# Designing a minibinder for a DUF6966 domain-containing protein

The target is a DUF6966 domain-containing protein from Gammaproteobacteria.

Target sequence: MTNPQNQLNELIAHLAALTDILALDPDSHWGTHFRNCLATARALAGSSHVGDELTGLACSVMSVYGGMGSFNDYAPWQNGRFIAGMESLDEASNRVYMAAQAIRLRDATDVD

Starting binder: NAEVDTIRRFFRKRWERLRFYAAQAGGDEDERRGLRDFIRRFRREMYEVAANLPDDDRDDLRREADRELDRILDRIEAAAA

The predicted pose of the binder on its target:
């Protein structure tokens, strides 16, 4: 099912989970980025124009998944200690990425 | 040990990313230099994380980190040739 509202709801759920994990490192700009994405997603869910802006939101989410120095290199440890509570960080991050990518791929397919 | 397994999993994912960067570095010396510095930082961090584990796990993870990171560094130097 590629219903835009369902895709947005799935993305919101994954963004909420990731931002909760990243809140364990409260000064991280990654946490700020995903928190801003989550706020935008929730505002969009309350609107009548979900389909119009969903791809732009997905692109914003995906903008930090890149090469060296991007969110893909974020390490869940500080001062030689793994940050307790971040055990599922990579899984939560991947779920956000996959949900956003599915939105982008749906839109690209629809153009044809 | 669940904690050790979790840490080893995170280490392996980071090595996987570094291998990808090494494959992309090509002939750009500034990019290779940045990657060497990035690897040095990760080796230091992995050593510190391992230091807080039981002795056998610490030693195993440090050996694995050295082996994997040295292999990646060798790839970077081969690309410079």
């Amino acid at each position: 099912m590629t219903n835009p509202q369902n895709q947005l709801n799935e993305l919101i759920a994954h963004l909420a989970a990731l931002t909760d994990i990243l809140a364990l490192d409260p000064d991280s700009h990654w946490g700020t980025h995903f928190r801003n994405c989550l706020a935008t997603a929730r505002a969009l869910a309350g609107s009548s124009h979900v389909g119009d802006e969903l791809t732009g939101l997905a692109c914003s989410v995906m903008s930090v998944y890149g090469g060296m120095g991007s969110f893909n290199d974020y390490a869940p440890w500080q001062n030689g200690r793994f940050i307790a509570g971040m055990e599922s960080l990579d899984e939560a991050s991947n779920r956000v990425y996959m949900a956003a990518q599915a939105i982008r791929l749906r839109d690209a397919t629809d153009v044809d | 040990n669940a904690e050790v397994d979790t840490i080893r999993r995170f280490f392996r994912k980071r090595w996987e990313r570094l291998r990808f960067y090494a494959a992309q570095a090509g002939g750009d010396e500034d990019e290779r230099r940045g990657l060497r510095d990035f690897i040095r930082r990760f080796r230091r961090e992995m050593y510190e994380v391992a230091a807080n584990l039981p002795d056998d796990d610490r030693d195993d993870l440090r050996r694995e980190a050295d082996r994997e990171l040295d292999r990646i560094l060798d790839r970077i130097e081969a690309a410079a040739a």

Every structure and binding outcome here is computed rather than measured.

## Candidate 1

Q: What does p.Phe11Met do in the binder's first helix?

A: Predicted affinity decreases. Phe11 rests against target Trp77, whereas methionine finds no steady partner, suggesting that the aromatic ring fits better. Binder Met46 picks up Trp77 and Arg14 meets target Asp73, but Arg14 loses its salt bridge to target Asp90 and Phe10 leaves target Glu87. The starting design remains the incumbent, the best so far.

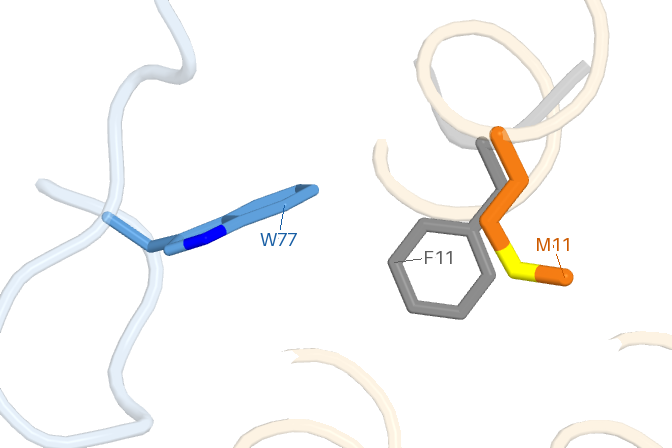
The change p.Phe11Met beside target Trp77, with the old side chain gray, the new one orange and target residues blue. Dashes in these pictures mark polar contacts in a single prediction; a bond that most other predictions lack is treated as absent in the text.

## Candidate 2

Q: How does p.Glu45Tyr fare in the second helix?

A: It brings a large predicted loss and is dropped. Glu45 hydrogen-bonds to target Trp77, and with tyrosine there the binder cannot be placed reliably. A bulky ring is probably a poor substitute for a carboxylate that can accept a hydrogen bond from tryptophan.

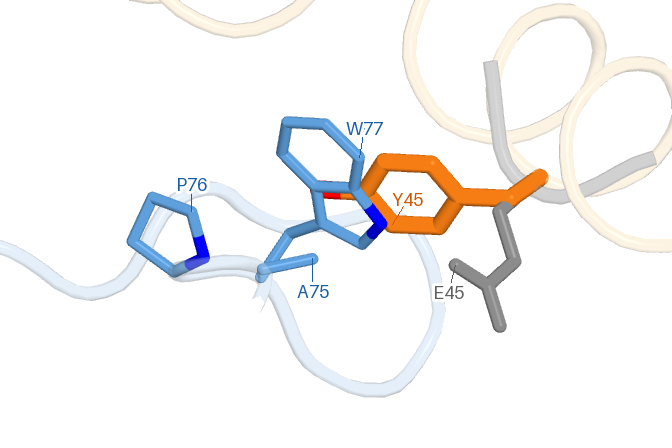
The change p.Glu45Tyr, overlaid on the earlier pose, near target Ala75, Pro76 and Trp77.

## Candidate 3

Q: What follows from p.Phe10Tyr + p.Lys13Arg + p.Leu35Gln + p.Phe38His?

A: Computed binding goes down sharply, and the incumbent stays. Binder Phe10 nestles among target Pro76, Phe82, Glu87, Leu89 and Asp90, while Lys13 only grazes Asp90. Leu35 and Phe38 cover target Met68. Making these hydrophobic contacts more polar could be costly, but the candidate's pose is uncertain and no single change can be blamed.

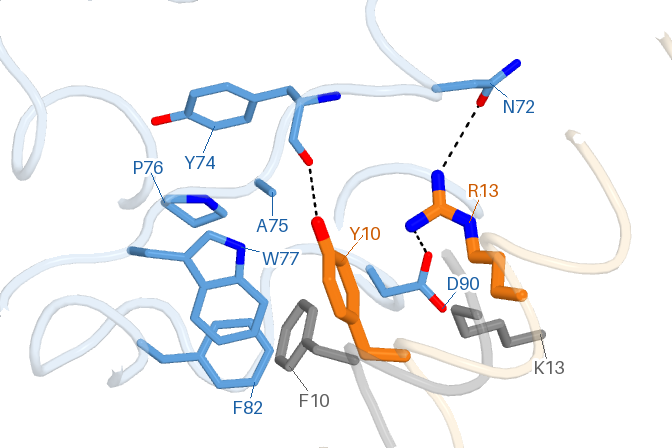
The changes p.Phe10Tyr + p.Lys13Arg, with target residues including Pro76, Phe82 and Asp90.

## Candidate 4

Q: And p.Arg17Ala + p.Gly34Lys + p.Leu35Val + p.Phe38Leu?

A: This set is predicted to be very damaging and is discarded. In the incumbent, Arg17 lies against target Asn72, and Gly34, Leu35 and Phe38 face target Met68, the glycine only marginally. No dependable complex emerges. Shrinking three side chains may remove too much contact, and lysine may crowd Met68.

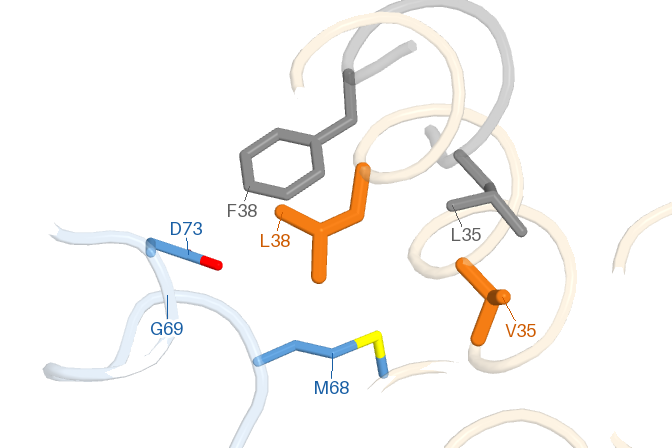
The changes p.Phe38Leu + p.Leu35Val beside target Met68, Gly69 and Asp73.

## Candidate 5

Q: What happens with p.Gly34Gln + p.Glu48Trp + p.Val49Ile, all in the second helix?

A: The candidate comes out far behind in the prediction and is not kept. Binder Val49 sits against target Trp77 and Gly80, while Gly34 and Glu48 skim target Met68 and Gly80, respectively. All three replacements are larger, so crowding is plausible, though the pose is too uncertain to show it.

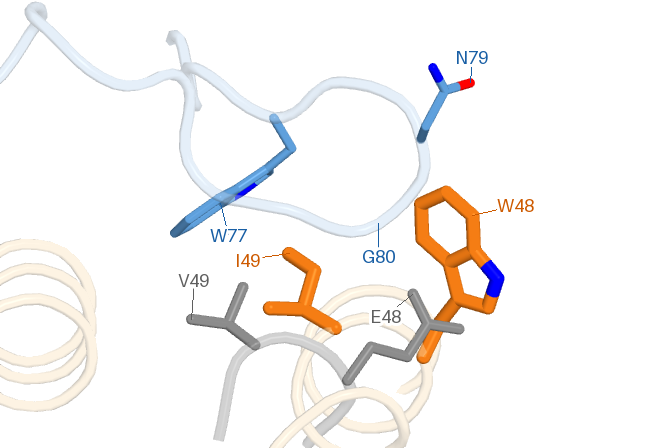
The changes p.Val49Ile + p.Glu48Trp near target Trp77, Asn79 and Gly80.

## Candidate 6

Q: Where does p.Gly27Pro + p.Gly34Ala + p.Ala80Gly leave the design?

A: Predicted affinity increases, making this the incumbent. Binder positions 27, in a loop, and 80, in the third helix, have no steady target contact before or after. Ala34 brushes target Met68 as glycine did, and Thr6 loses target Glu87. The contacts do not explain the gain, although proline might stiffen the loop and alanine might steady its helix.

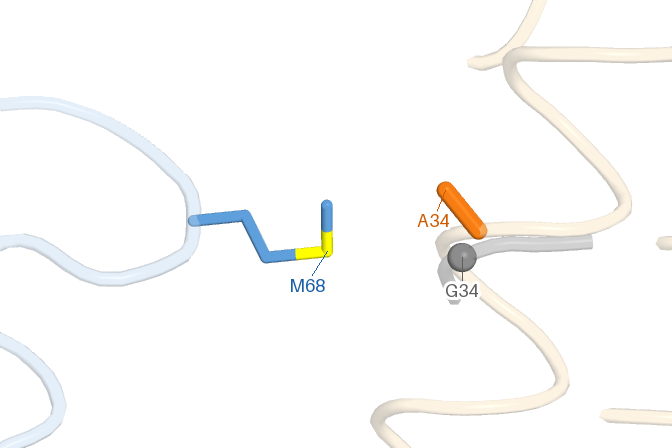
The change p.Gly34Ala beside target Met68.

## Candidate 7

Q: How does p.Arg14Ile + p.Arg17Lys + p.Glu45Lys + p.Glu48Leu compare?

A: Predicted affinity falls steeply, so the incumbent stands. Binder Arg14 bonds to target Asp90 and the Tyr74 backbone, Arg17 to the target's Asn72 backbone, and Glu45 to target Trp77; Glu48 is peripheral. The candidate has no trustworthy pose. Lysine at 45 cannot accept a hydrogen bond as glutamate does, which is one possible cause among several.

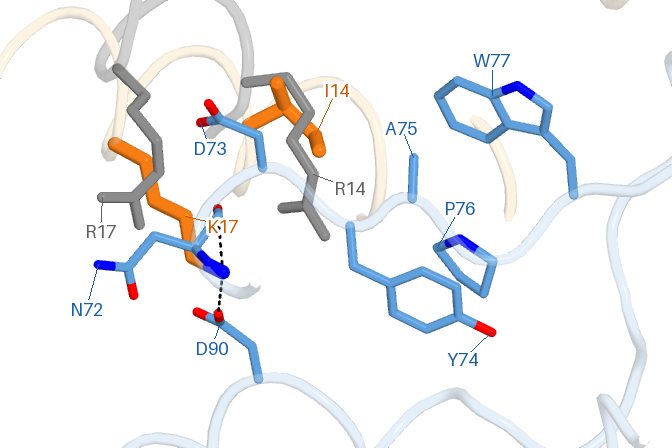
The changes p.Arg14Ile + p.Arg17Lys, with target residues including Asn72, Tyr74 and Asp90.

## Candidate 8

Q: What comes of p.Leu18Met + p.Glu31Arg + p.Arg58Gly + p.Ala81Gln, spread along the binder?

A: The result is a predicted gain, and all four changes carry forward. None of these positions touches the target steadily with either residue. Binder Thr6 regains target Glu87, but the contacts offer little further explanation, so any benefit is presumably indirect.

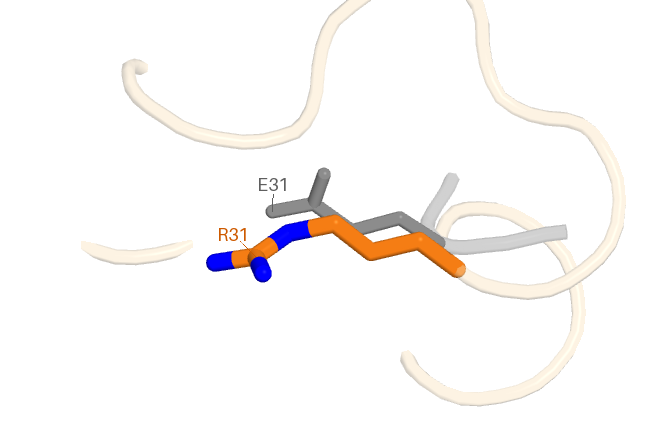
The change p.Glu31Arg, with no target residue near enough to be drawn.

## Candidate 9

Q: What does p.Arg14Leu do alone in the first helix?

A: Computed binding goes up, and this becomes the incumbent. Arginine's hydrogen bond to the target's Tyr74 backbone and its salt bridge to Asp90 give way to leucine's contact with target Asp73 and Trp77. Binder Arg9 now pairs with Asp90 and Arg17 with Asp73, while Phe10 loses target Glu87.

Leucine probably suits the tryptophan's nonpolar surface while nearby arginines satisfy the acids. Candidate 7 also had a hydrophobic residue here, but a differently branched one, accompanied by three other changes.

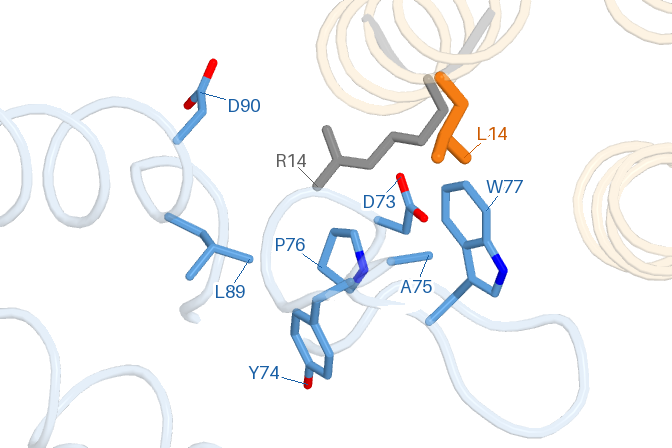
The change p.Arg14Leu, with target residues including Asp73, Tyr74, Trp77 and Asp90.

## Candidate 10

Q: What about p.Leu35Val by itself?

A: It is predicted to be tolerated, with no clear gain, so leucine stays. Valine keeps the contact with target Met68, and binder Lys13 gains a salt bridge to target Asp90. A smaller hydrophobic residue seems sufficient, which suggests that this change alone does not account for candidate 4.

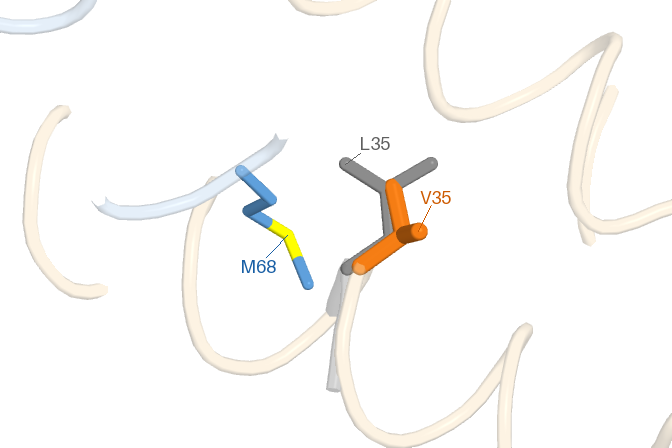
The change p.Leu35Val beside target Met68.

## Candidate 11

Q: How does p.Arg9Val + p.Arg17Met + p.Val49Ile turn out?

A: A large predicted loss rules it out. Binder Arg9 bonds to target Asp90 and the Glu87 backbone, and Arg17 to target Asp73 and the Gly66 backbone. Neither valine nor methionine can replace those bonds. The complex is too uncertain to separate that loss from the effect of enlarging Val49 beside target Trp77.

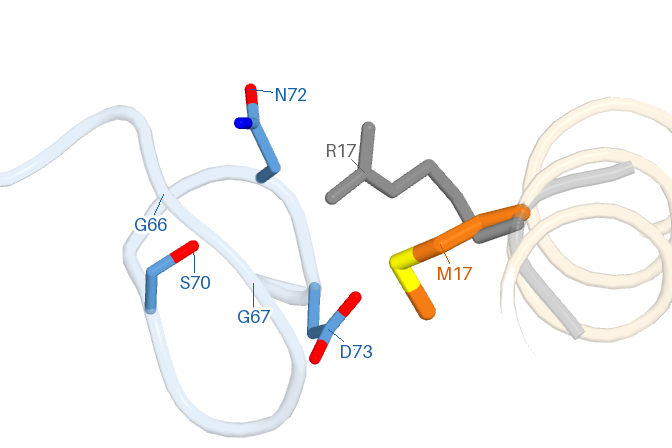
The change p.Arg17Met, overlaid on the earlier pose, near target Gly66, Asn72 and Asp73.

## Candidate 12

Q: What is the effect of p.Thr6Ala + p.Arg9Tyr + p.Leu35Trp?

A: Computed binding drops heavily, and none of these is retained. Alanine offers less surface than Thr6 to target Phe82 and Glu87, tyrosine lacks Arg9's charge for target Asp90, and tryptophan is much bulkier than Leu35 beside target Met68. Any could contribute, as the new arrangement is unresolved.

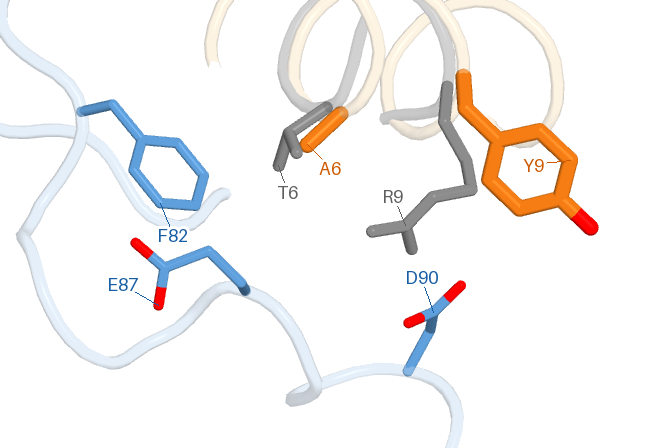
The changes p.Arg9Tyr + p.Thr6Ala, overlaid on the earlier pose, near target Phe82, Glu87 and Asp90.

## Candidate 13

Q: How does the second helix take p.Leu35Phe + p.Phe38Glu + p.Phe42Tyr?

A: Predicted affinity decreases greatly, leaving the incumbent in place. Binder positions 35 and 38 still touch target Met68, but Glu38 puts a negative charge near target Asp73, where phenylalanine used to rest. Position 42 trades contact with target Trp77 for a hydrogen bond to the Asp73 backbone. Charge repulsion is a likely contributor, though it is not tested alone.

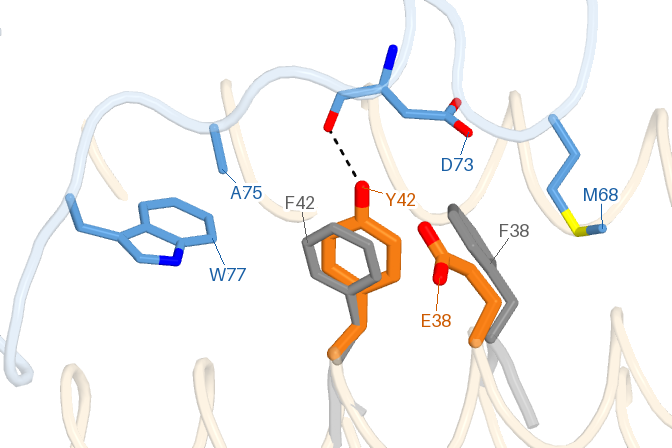
The changes p.Phe38Glu + p.Phe42Tyr among target Met68, Asp73, Ala75 and Trp77.

## Candidate 14

Q: What results from p.Ile7Ser + p.Phe11Ile + p.Tyr21Phe + p.Val49Met?

A: The prediction puts it far behind, and it is set aside. Binder Tyr21 hydrogen-bonds to target Asp73 and the Gly67 backbone, which phenylalanine's side chain cannot do. Ile7's contact with target Phe82 is also at stake, as are those of Phe11 and Val49 with target Trp77. Without a reliable pose, their shares remain unknown.

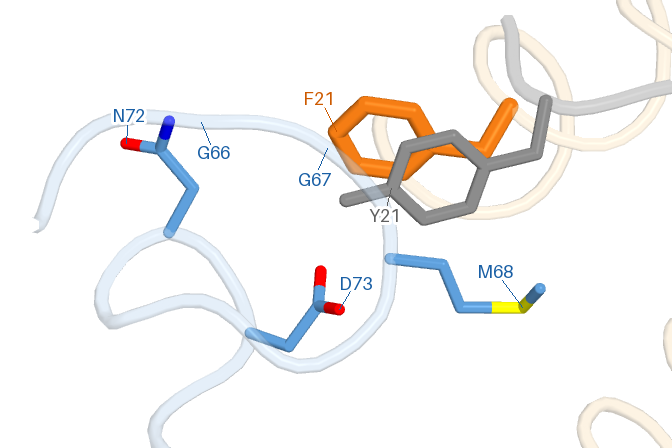
The change p.Tyr21Phe, overlaid on the earlier pose, near target Gly67, Met68 and Asp73.

## Candidate 15

Q: And p.Ile7Trp + p.Arg9Asn + p.Tyr21Trp + p.Ala34Trp?

A: These are predicted to be severely damaging and go no further. Tryptophans replace smaller residues facing target Phe82, Gly67 and Met68, while asparagine gives up Arg9's salt bridge to target Asp90. Excess bulk and lost polar bonds are both plausible causes, since the binder's placement is uncertain.

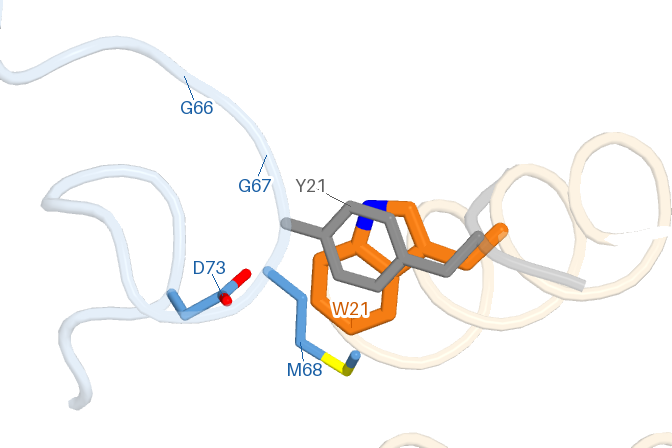
The change p.Tyr21Trp, overlaid on the earlier pose, near target Gly67, Met68 and Asp73.

## Candidate 16

Q: What does p.Tyr21Ile + p.Phe42Pro + p.Glu48Gln bring?

A: It brings a steep predicted loss, and the incumbent holds. Isoleucine lacks the ring and hydroxyl that Tyr21 presents to target Gly67, Met68 and Asp73. Proline removes Phe42's ring from target Trp77 and may kink the second helix, while Glu48 hardly reaches target Gly80. No credible pose is available to distinguish these effects.

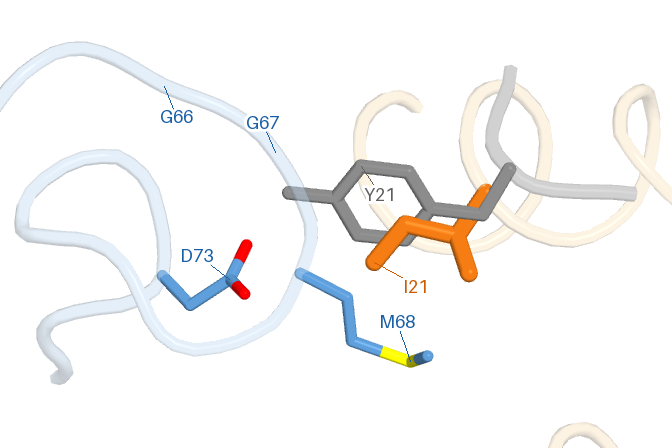
The change p.Tyr21Ile, overlaid on the earlier pose, near target Gly67, Met68 and Asp73.

## Candidate 17

Q: How does p.Thr6Val fare in the first helix?

A: Computed binding is about level, and threonine stays. Valine has a similar branched shape and touches the same target residues, Phe82 and Glu87, so the hydroxyl appears dispensable.

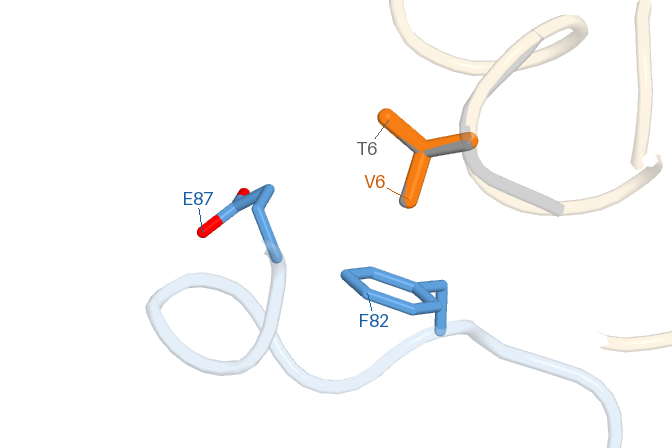
The change p.Thr6Val beside target Phe82 and Glu87.

## The resulting design

Candidate 9 is the overall best, carrying the changes from candidates 6 and 8 together with p.Arg14Leu. Its interface is modelled confidently, and its predicted binding is far better than that of the starting design.

Final binder: NAEVDTIRRFFRKLWERMRFYAAQAGPDEDRRRALRDFIRRFRREMYEVAANLPDDDGDDLRREADRELDRILDRIEAAGQ

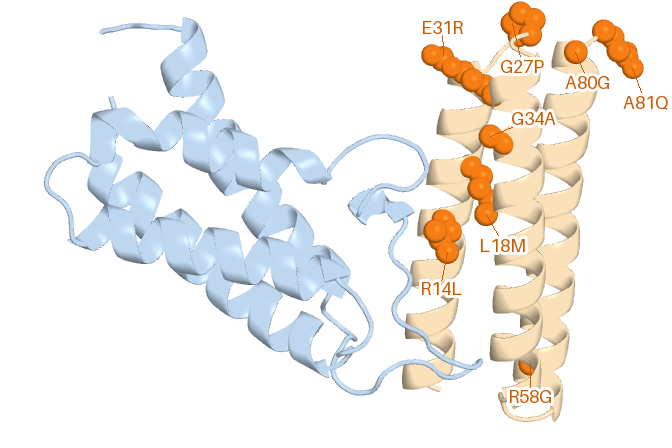
The whole final complex, with the target pale blue, the binder pale orange and side chains that differ from the start as orange spheres.

## What this target wants

The predictions favor hydrophobic cover for three target patches. Binder Phe11, Leu14, Phe42 and Val49 surround Trp77. Ile7, Phe10 and a small branched residue at 6 meet Phe82, with Phe10 also reaching Pro76 and Leu89. Phe38 and leucine or valine at 35 cover Met68.

They also favor polar partners around these patches: binder Arg9 for target Asp90, Arg17 and Tyr21 for target Asp73 and the nearby loop backbone, Glu45 for target Trp77, and Asn52 for the target's Gly80 backbone. Single changes support phenylalanine over methionine at 11, leucine over arginine at 14 and glutamate over tyrosine at 45.

Combined changes give weaker evidence, but the predictions argue against placing an acid near target Asp73, removing Arg9, Arg17 or Tyr21, crowding the interface with tryptophans, or putting proline within a contact helix.